The target is the type I-E CRISPR-associated protein Cse2/CasB from Paracoccaceae.

Target sequence: MTENIGTVIAGWWHAALRPSEDTSAARALRARLRRAENGPEVLAQPQVHDLVAKAPWLRHRPLALIRVVQVLARVEGNDQRTLARVLGVGDPPAMSRARFEALVRSEAADLPRALRRAIALTDGRCNVAALGRDVLNWDDPDRGEKIRQDWYFDYFNGLRLNGASGVKDTEISQ

Starting minibinder sequence: MTDEEELKEWERLLEQAQEFWEKFESSGGEPSEEEREMFNRLADDFYAFAFDFSERLRRRRERR

The predicted pose of the binder on its target:
Amino acid sequence: MTENIGTVIAGWWHAALRPSEDTSAARALRARLRRAENGPEVLAQPQVHDLVAKAPWLRHRPLALIRVVQVLARVEGNDQRTLARVLGVGDPPAMSRARFEALVRSEAADLPRALRRAIALTDGRCNVAALGRDVLNWDDPDRGEKIRQDWYFDYFNGLRLNGASGVKDTEISQ
Amino acid sequence: MTDEEELKEWERLLEQAQEFWEKFESSGGEPSEEEREMFNRLADDFYAFAFDFSERLRRRRERR
């Protein structure tokens, strides 16, 4: 199993899209990616080559690569909690159960559009490594269904935190 | 061929290549030298198209 592709993706996101000091290059890249209307425009961005250089096998997965880049261009900040968990927090939760179920059933090709809304509901904050890994593998025949099941489980855990202490989040043993 | 038709054809060919590759990977087999070279050449072509297509769109937008 490839070690932690999510960490590689998150490192790239931090270097290219959201560096600690926001640069004009990073702002311009985010704007170009958000305006991109097709896969070619995404793949043409030079910074995408930097991600492929770190994980060369991605060159054979351009549709997945496009999908990851499009989604992560919308993420504003990293968080320890997964997107699915944060979507389940609140009463009512940030995303309704019906909308979340529809999101999880989305096909890979529709995922960038569906996740744009979901990410906005979390103020652009989520676990970047987990999101990148899961978006990359969303259409994998072996992993895709487990990813969706894990998202549903995470959403349910967010619901369980409503009205409860957040102590577990501050003392993560991982 | 219009830009939209050209883009859809590129996407269709990408989906076909990916489906073939995924079937191969899921079976646990190793590609032949010929298959491996075909995949590498296809990847090069897909990226070359992407760059060219994107540049053509950018030039048109600037002429407006």

All structures and outcomes here are computational predictions, and none has been tested experimentally.

## Trial 1: Tyr47Val + Ser54His

On the binder's second helix, Tyr47 rests against target Leu43, Arg59 and Pro62, while Ser54 touches target Glu41. With Tyr47Val + Ser54His, predicted affinity decreases sharply relative to the starting design, which remains the parent sequence. The variant has no reliable placement on the target. Valine is probably too short to cover the tyrosine's patch, although histidine may also contribute.

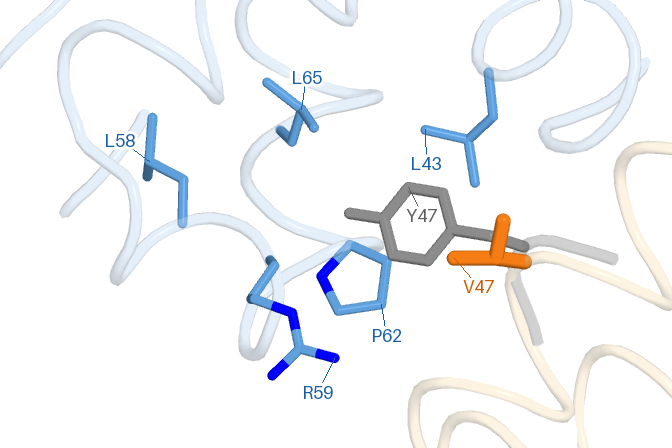
Tyr47Val overlaid on the parent's pose, with the old side chain gray, the new one orange, and target residues including Leu43, Arg59 and Pro62 blue. These views use one predicted model apiece and draw its polar contacts as dashes; the text follows the consensus of the predictions, so the two can differ.

## Trial 2: Leu14Phe + Phe53Leu

Leu14, on the binder's first helix, contacts target Pro62 and Leu63, and Phe53, on the second, contacts target Pro40. Swapping their side chains gives a much poorer predicted binder. Its position is uncertain, but the result suggests that these hydrophobic contacts depend on shape as well as greasiness.

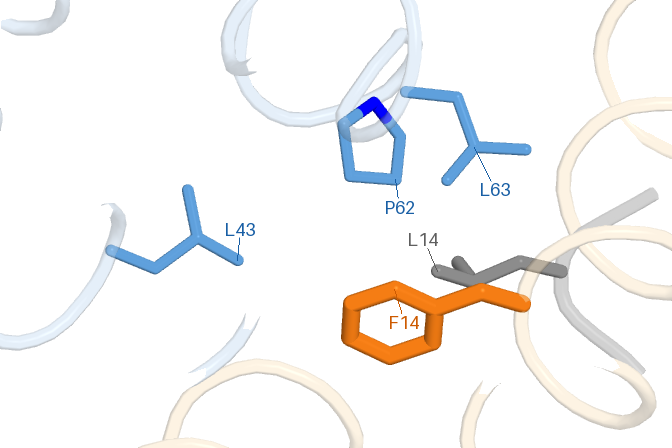
Leu14Phe beside target Leu43, Pro62 and Leu63.

## Trial 3: Ala50Leu + Arg61Tyr

The binder's Ala50 sits against target Pro40 and Leu43, and its Arg61 forms a salt bridge with target Glu41. The predicted effect of Ala50Leu + Arg61Tyr is strongly negative, and no dependable complex emerges. Leucine may crowd a tight space, while tyrosine gives up the positive charge facing the glutamate.

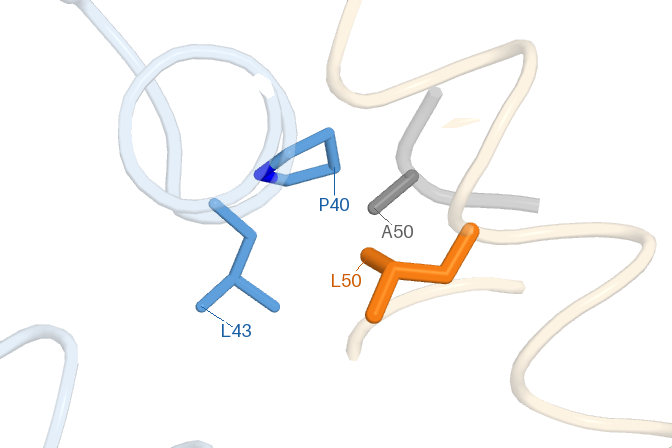
Ala50Leu overlaid on the parent's pose, near target Pro40 and Leu43.

## Trial 4: Leu7Ser + Ala50Leu

Ala50Leu returns, facing target Pro40 and Leu43, this time with serine replacing binder Leu7, which touches target Asn38 and Pro40. Predicted affinity is far lower, with no settled arrangement. Two losses now cast suspicion on leucine at position 50, though neither isolates it.

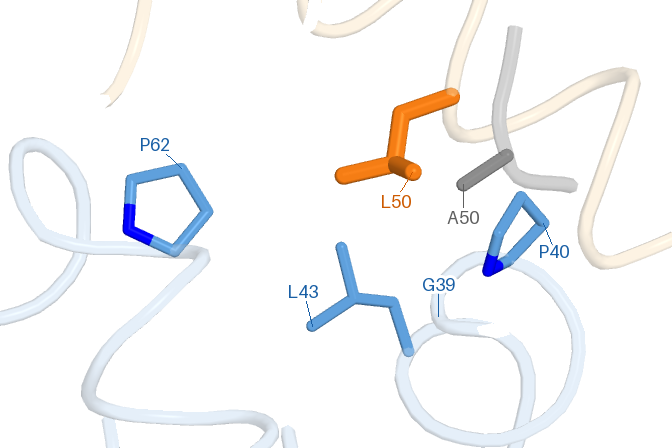
Ala50Leu overlaid on the parent's pose, with target Gly39, Pro40, Leu43 and Pro62.

## Trial 5: Tyr47Met + Ser54Met

Methionine replaces both binder Tyr47, which lies across target Leu43, Arg59 and Pro62, and binder Ser54, next to target Glu41. Predicted binding is greatly reduced. The new contacts cannot be trusted, but a flexible chain may substitute poorly for a broad ring, and position 54 may have little spare room.

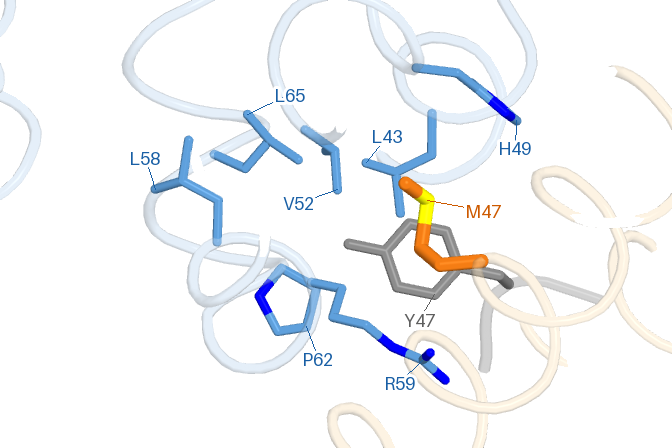
Tyr47Met among target residues including Leu43, His49, Arg59 and Pro62.

## Trial 6: Ala43Pro + Arg61Lys

These replacements affect binder Ala43, which touches target Arg59, and binder Arg61, the partner of target Glu41. Predicted affinity decreases. Proline contacts target Arg59 and His60, but lysine finds no lasting partner, so keeping the charge does not keep the salt bridge. Proline, which lacks a backbone hydrogen bond donor, may also strain the second helix.

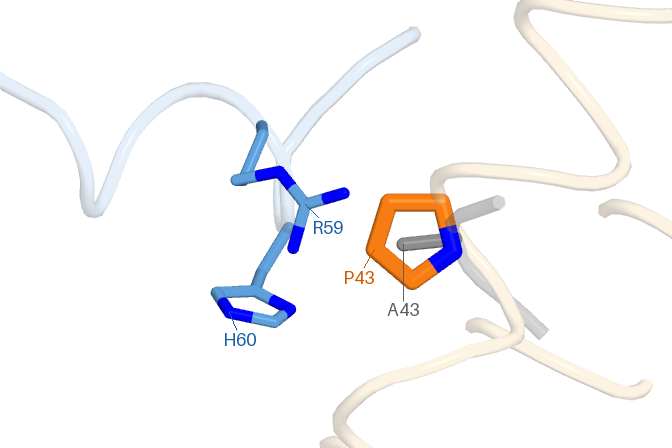
Ala43Pro beside target Arg59 and His60.

## Trial 7: Leu7Ser + Trp10Thr

On the binder's first helix, Leu7 covers target Asn38 and Pro40, and Trp10 covers target Gly39, Pro40 and Leu43. Leu7Ser + Trp10Thr is a far poorer predicted binder and cannot be placed with confidence. Two small polar side chains probably leave too little hydrophobic surface around target Pro40.

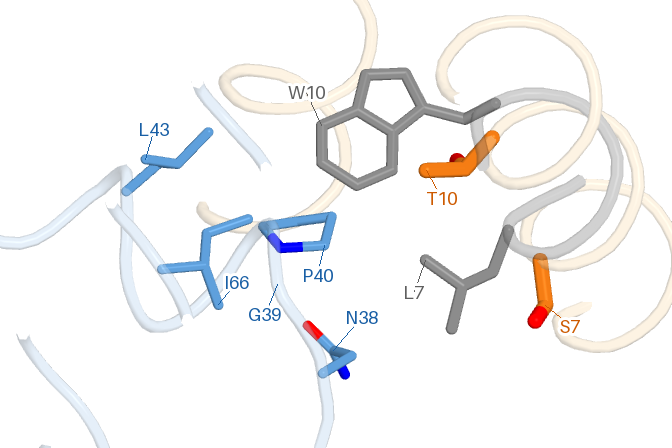
Leu7Ser + Trp10Thr overlaid on the parent's pose, near target Asn38, Gly39, Pro40 and Leu43.

## Trial 8: Glu15Asp + Asn40Leu

Binder Glu15 leans on target Leu63, and binder Asn40 hydrogen bonds to target His60. After Glu15Asp + Asn40Leu, predicted affinity is much lower and the binding geometry is unresolved. Leucine's side chain cannot make that hydrogen bond, and aspartate is shorter and less suited to helices than glutamate. Either could matter.

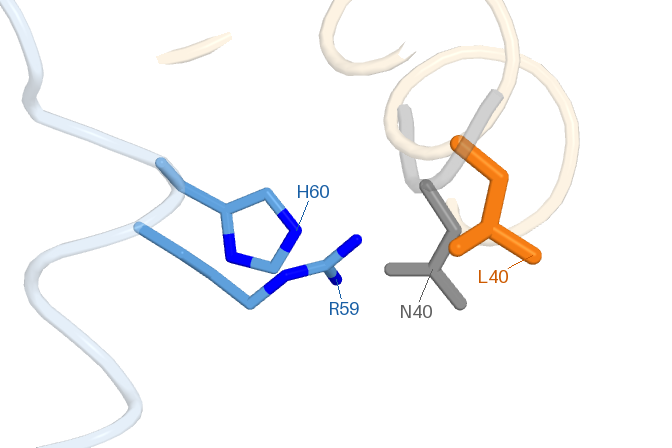
Asn40Leu overlaid on the parent's pose, with target Arg59 and His60.

## Trial 9: Tyr47Arg + Phe51Leu

Two binder rings change: Tyr47, over target Leu43, Arg59 and Pro62, and Phe51, over target Ala44. The predicted effect is strongly negative. Leucine keeps the Ala44 contact, but arginine only grazes target Leu43 and His49. All three variants without Tyr47 fare badly, suggesting that its ring matters, although each carries a second replacement.

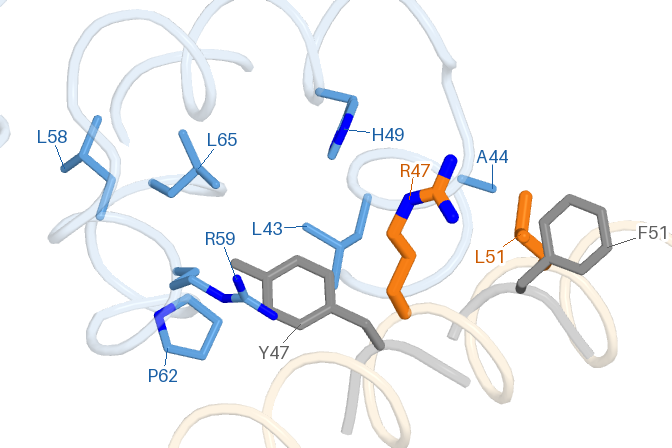
Tyr47Arg + Phe51Leu with target residues including Leu43, Ala44, His49 and Arg59.

## Trial 10: Ser54Thr + Leu57Phe

Binder Ser54 and Leu57 both touch target Glu41, and both now become larger. Predicted affinity decreases steeply. Yet threonine hydrogen bonds to the backbone of target Pro40 and Glu41 and touches Ala44, while phenylalanine reaches target Glu37 and Glu41. These added contacts do not explain the loss.

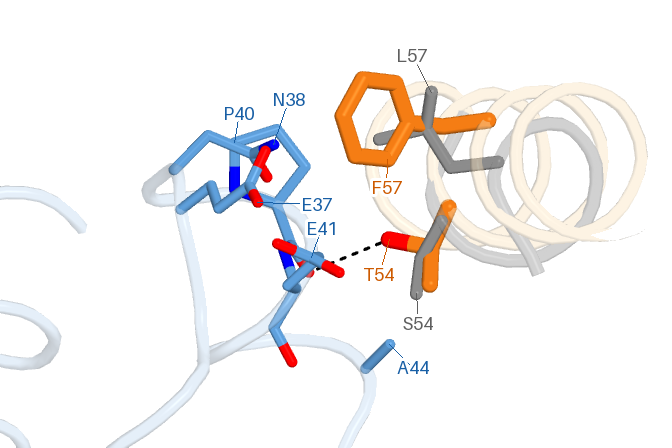
Ser54Thr + Leu57Phe near target Glu37, Pro40, Glu41 and Ala44.

## Trial 11: Ala50Thr + Ser54Ala

Binder Ala50 faces target Pro40 and Leu43, and Ser54, one turn along the helix, faces target Glu41. With Ala50Thr + Ser54Ala, predicted affinity increases greatly, and this becomes the parent sequence.

Thr50 keeps both contacts, and Ala54 now rests on target Pro40. Binder Trp21, Phe39 and Phe46 gain contacts with target Pro62, His60 and Leu43, respectively, while binder Trp10 loses Leu43. Threonine may fill space without leucine's bulk, and a small, helix-favoring alanine may suit the nonpolar proline ring. Their separate contributions are unknown.

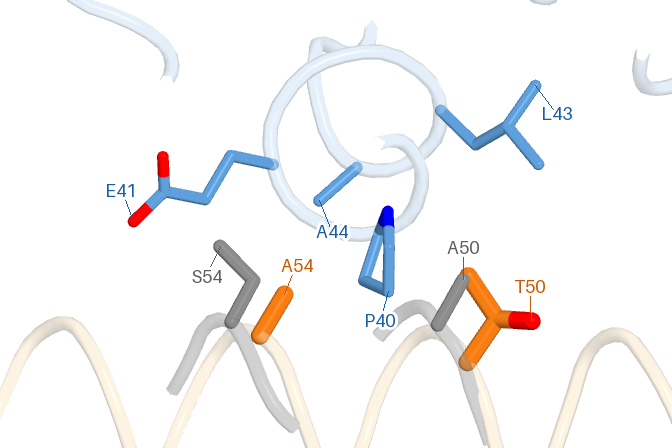
Ala50Thr + Ser54Ala beside target Pro40, Glu41, Leu43 and Ala44.

## Trial 12: Ser26His + Phe51Ile

In the new parent sequence, Ser26 has no persistent target contact, and Phe51 touches target Ala44 and His49. Ser26His + Phe51Ile reduces predicted binding. Histidine finds no partner, isoleucine only brushes Ala44 and His49, and binder Leu57 loses target Glu41. Isoleucine probably lacks the ring's reach.

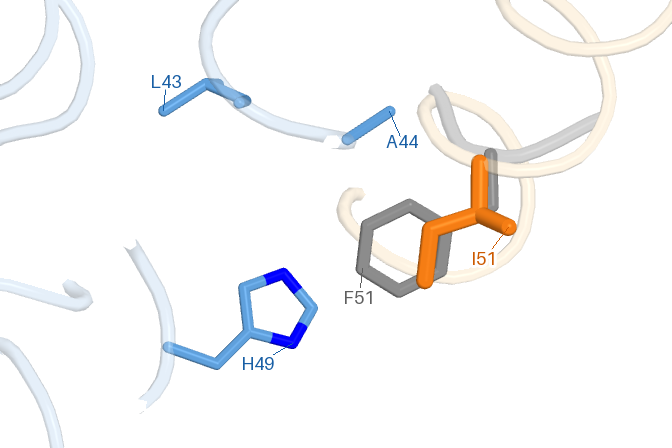
Phe51Ile near target Leu43, Ala44 and His49.

## Trial 13: Leu7Met + Leu14Ala

Two leucines on the binder's first helix change: Leu7, against target Asn38 and Pro40, and Leu14, against target Pro62 and Leu63. Predicted binding is improved, and both replacements join the parent sequence.

Methionine keeps both contacts, while alanine retains only Leu63. Binder Trp10 and Glu15 gain contacts with target Leu63, and binder Gln18 with target Arg61, though other contacts disappear, including a salt bridge from binder Glu25 to that arginine. The smaller residue at position 14 may let its neighbors settle closer, but methionine could also be responsible.

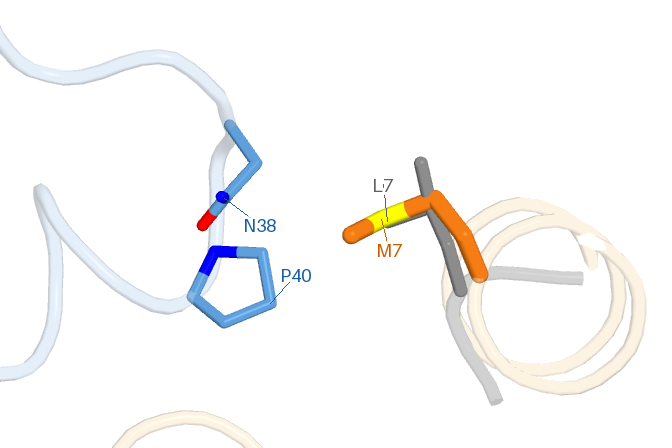
Leu7Met beside target Asn38 and Pro40.

## Trial 14: Trp21Gly + Phe51Ile

Binder Trp21 lies against target His60 and Arg61, and binder Phe51 against target Ala44 and His49. Predicted affinity is lower with Trp21Gly + Phe51Ile. Glycine scarcely reaches His60, and isoleucine keeps only Ala44. Binder Gln18 also loses its hydrogen bond to target Asp139, and binder Glu22 its salt bridge to target Arg61. Removing two rings probably thins the packing, and glycine may loosen the helix.

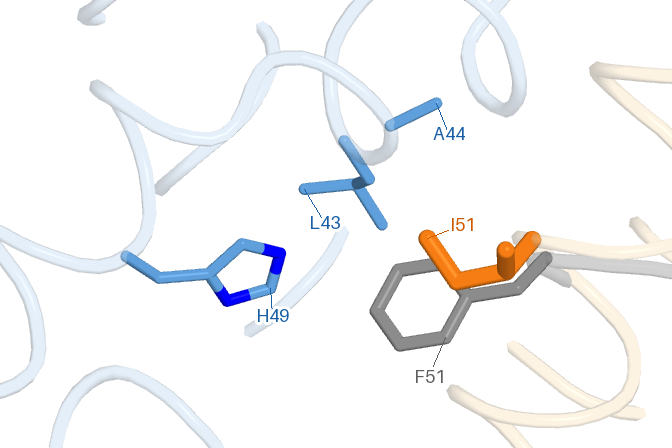
Phe51Ile with target Leu43, Ala44 and His49.

## Trial 15: Trp21Gly + Ser26His

Glycine again replaces binder Trp21, which covers target His60 and Arg61, now alongside histidine in place of the unengaged binder Ser26. The predicted effect is negative. His26 hydrogen bonds to target Asp140, but Gly21 makes only slight contact with His60. The new bond apparently cannot compensate for the missing ring.

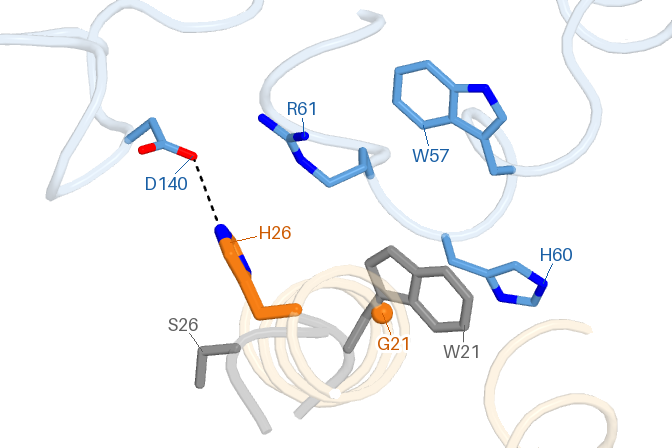
Trp21Gly + Ser26His near target Trp57, His60, Arg61 and Asp140.

## Trial 16: Met7Phe + Ala14Leu

Binder Met7 touches target Asn38 and Pro40, and binder Ala14 touches target Leu63. Met7Phe + Ala14Leu is a poorer predicted binder. Phenylalanine holds only Pro40. Leucine regains target Pro62, but the contacts that binder Trp10, Glu15 and Gln18 acquired in trial 13 vanish. This fits the idea that a small residue at position 14 helps its neighbors, without proving it.

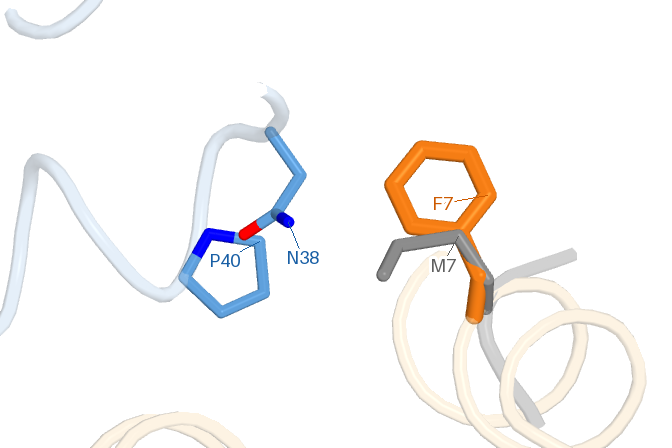
Met7Phe beside target Asn38 and Pro40.

## Trial 17: Trp10Ile + Ala17Leu

Binder Trp10 spans target Gly39, Pro40, Leu63 and Ile66, whereas binder Ala17 just skims target His60. With Trp10Ile + Ala17Leu, predicted affinity decreases sharply. Leucine contacts target His60 and Pro62, but isoleucine retains only Pro40, and binder Gln18 loses its hydrogen bond to target Asp139. Tryptophan's breadth probably bridges two target patches in a way isoleucine cannot.

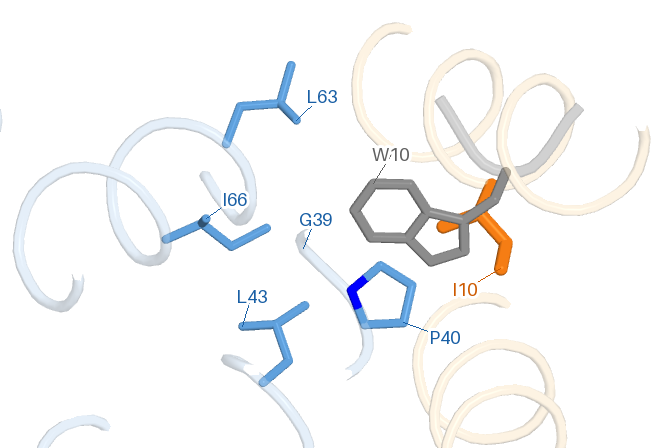
Trp10Ile among target Gly39, Pro40, Leu43, Leu63 and Ile66.

## The final design and what the target wants

The best design comes from trial 13 and carries Leu7Met + Leu14Ala + Ala50Thr + Ser54Ala. Its predicted affinity is far higher than that of the starting design, and its interface is modelled with confidence.

Final sequence: MTDEEEMKEWERLAEQAQEFWEKFESSGGEPSEEEREMFNRLADDFYAFTFDFAERLRRRRERR

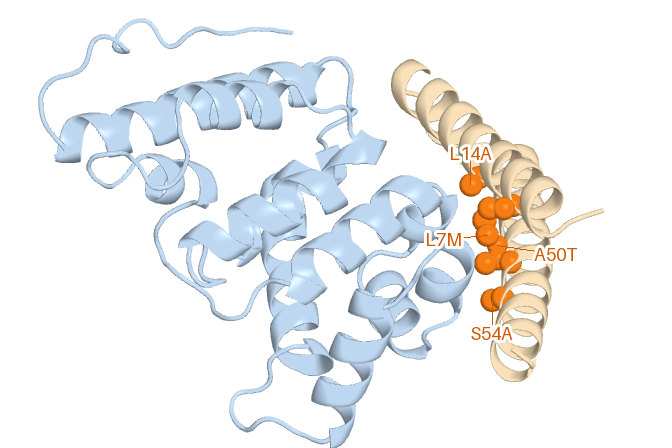
The final complex, with the target pale blue, the binder pale orange, and side chains that differ from the start as orange spheres.

The predictions favor two helices covering the target's nonpolar surface at Pro40, Leu43, Pro62 and Leu63. Broad aromatic side chains appear to carry the interface: binder Trp10 reaches from target Pro40 to Leu63, Tyr47 covers target Leu43 and hydrogen bonds to the backbone of Arg59, Phe51 meets target Ala44 and His49, and Trp21 covers target His60 and Arg61. Between these rings, the favored binder residues are compact, with alanine at 14 and 54 and threonine at 50, accompanied by a flexible methionine at 7.

Around this core, the favored design pairs binder Asp44 with target Arg59, binder Glu22 with target Arg61, and binder Arg61 with target Glu37 and Glu41. Binder Gln18 adds hydrogen bonds to target Asp139 and the backbone of Leu63 and Ala64.

The predictions argue against replacing those four rings, putting leucine at binder position 50, enlarging position 54, or introducing proline or glycine into the helices. Because every trial changes two residues, these preferences for individual positions remain inferences.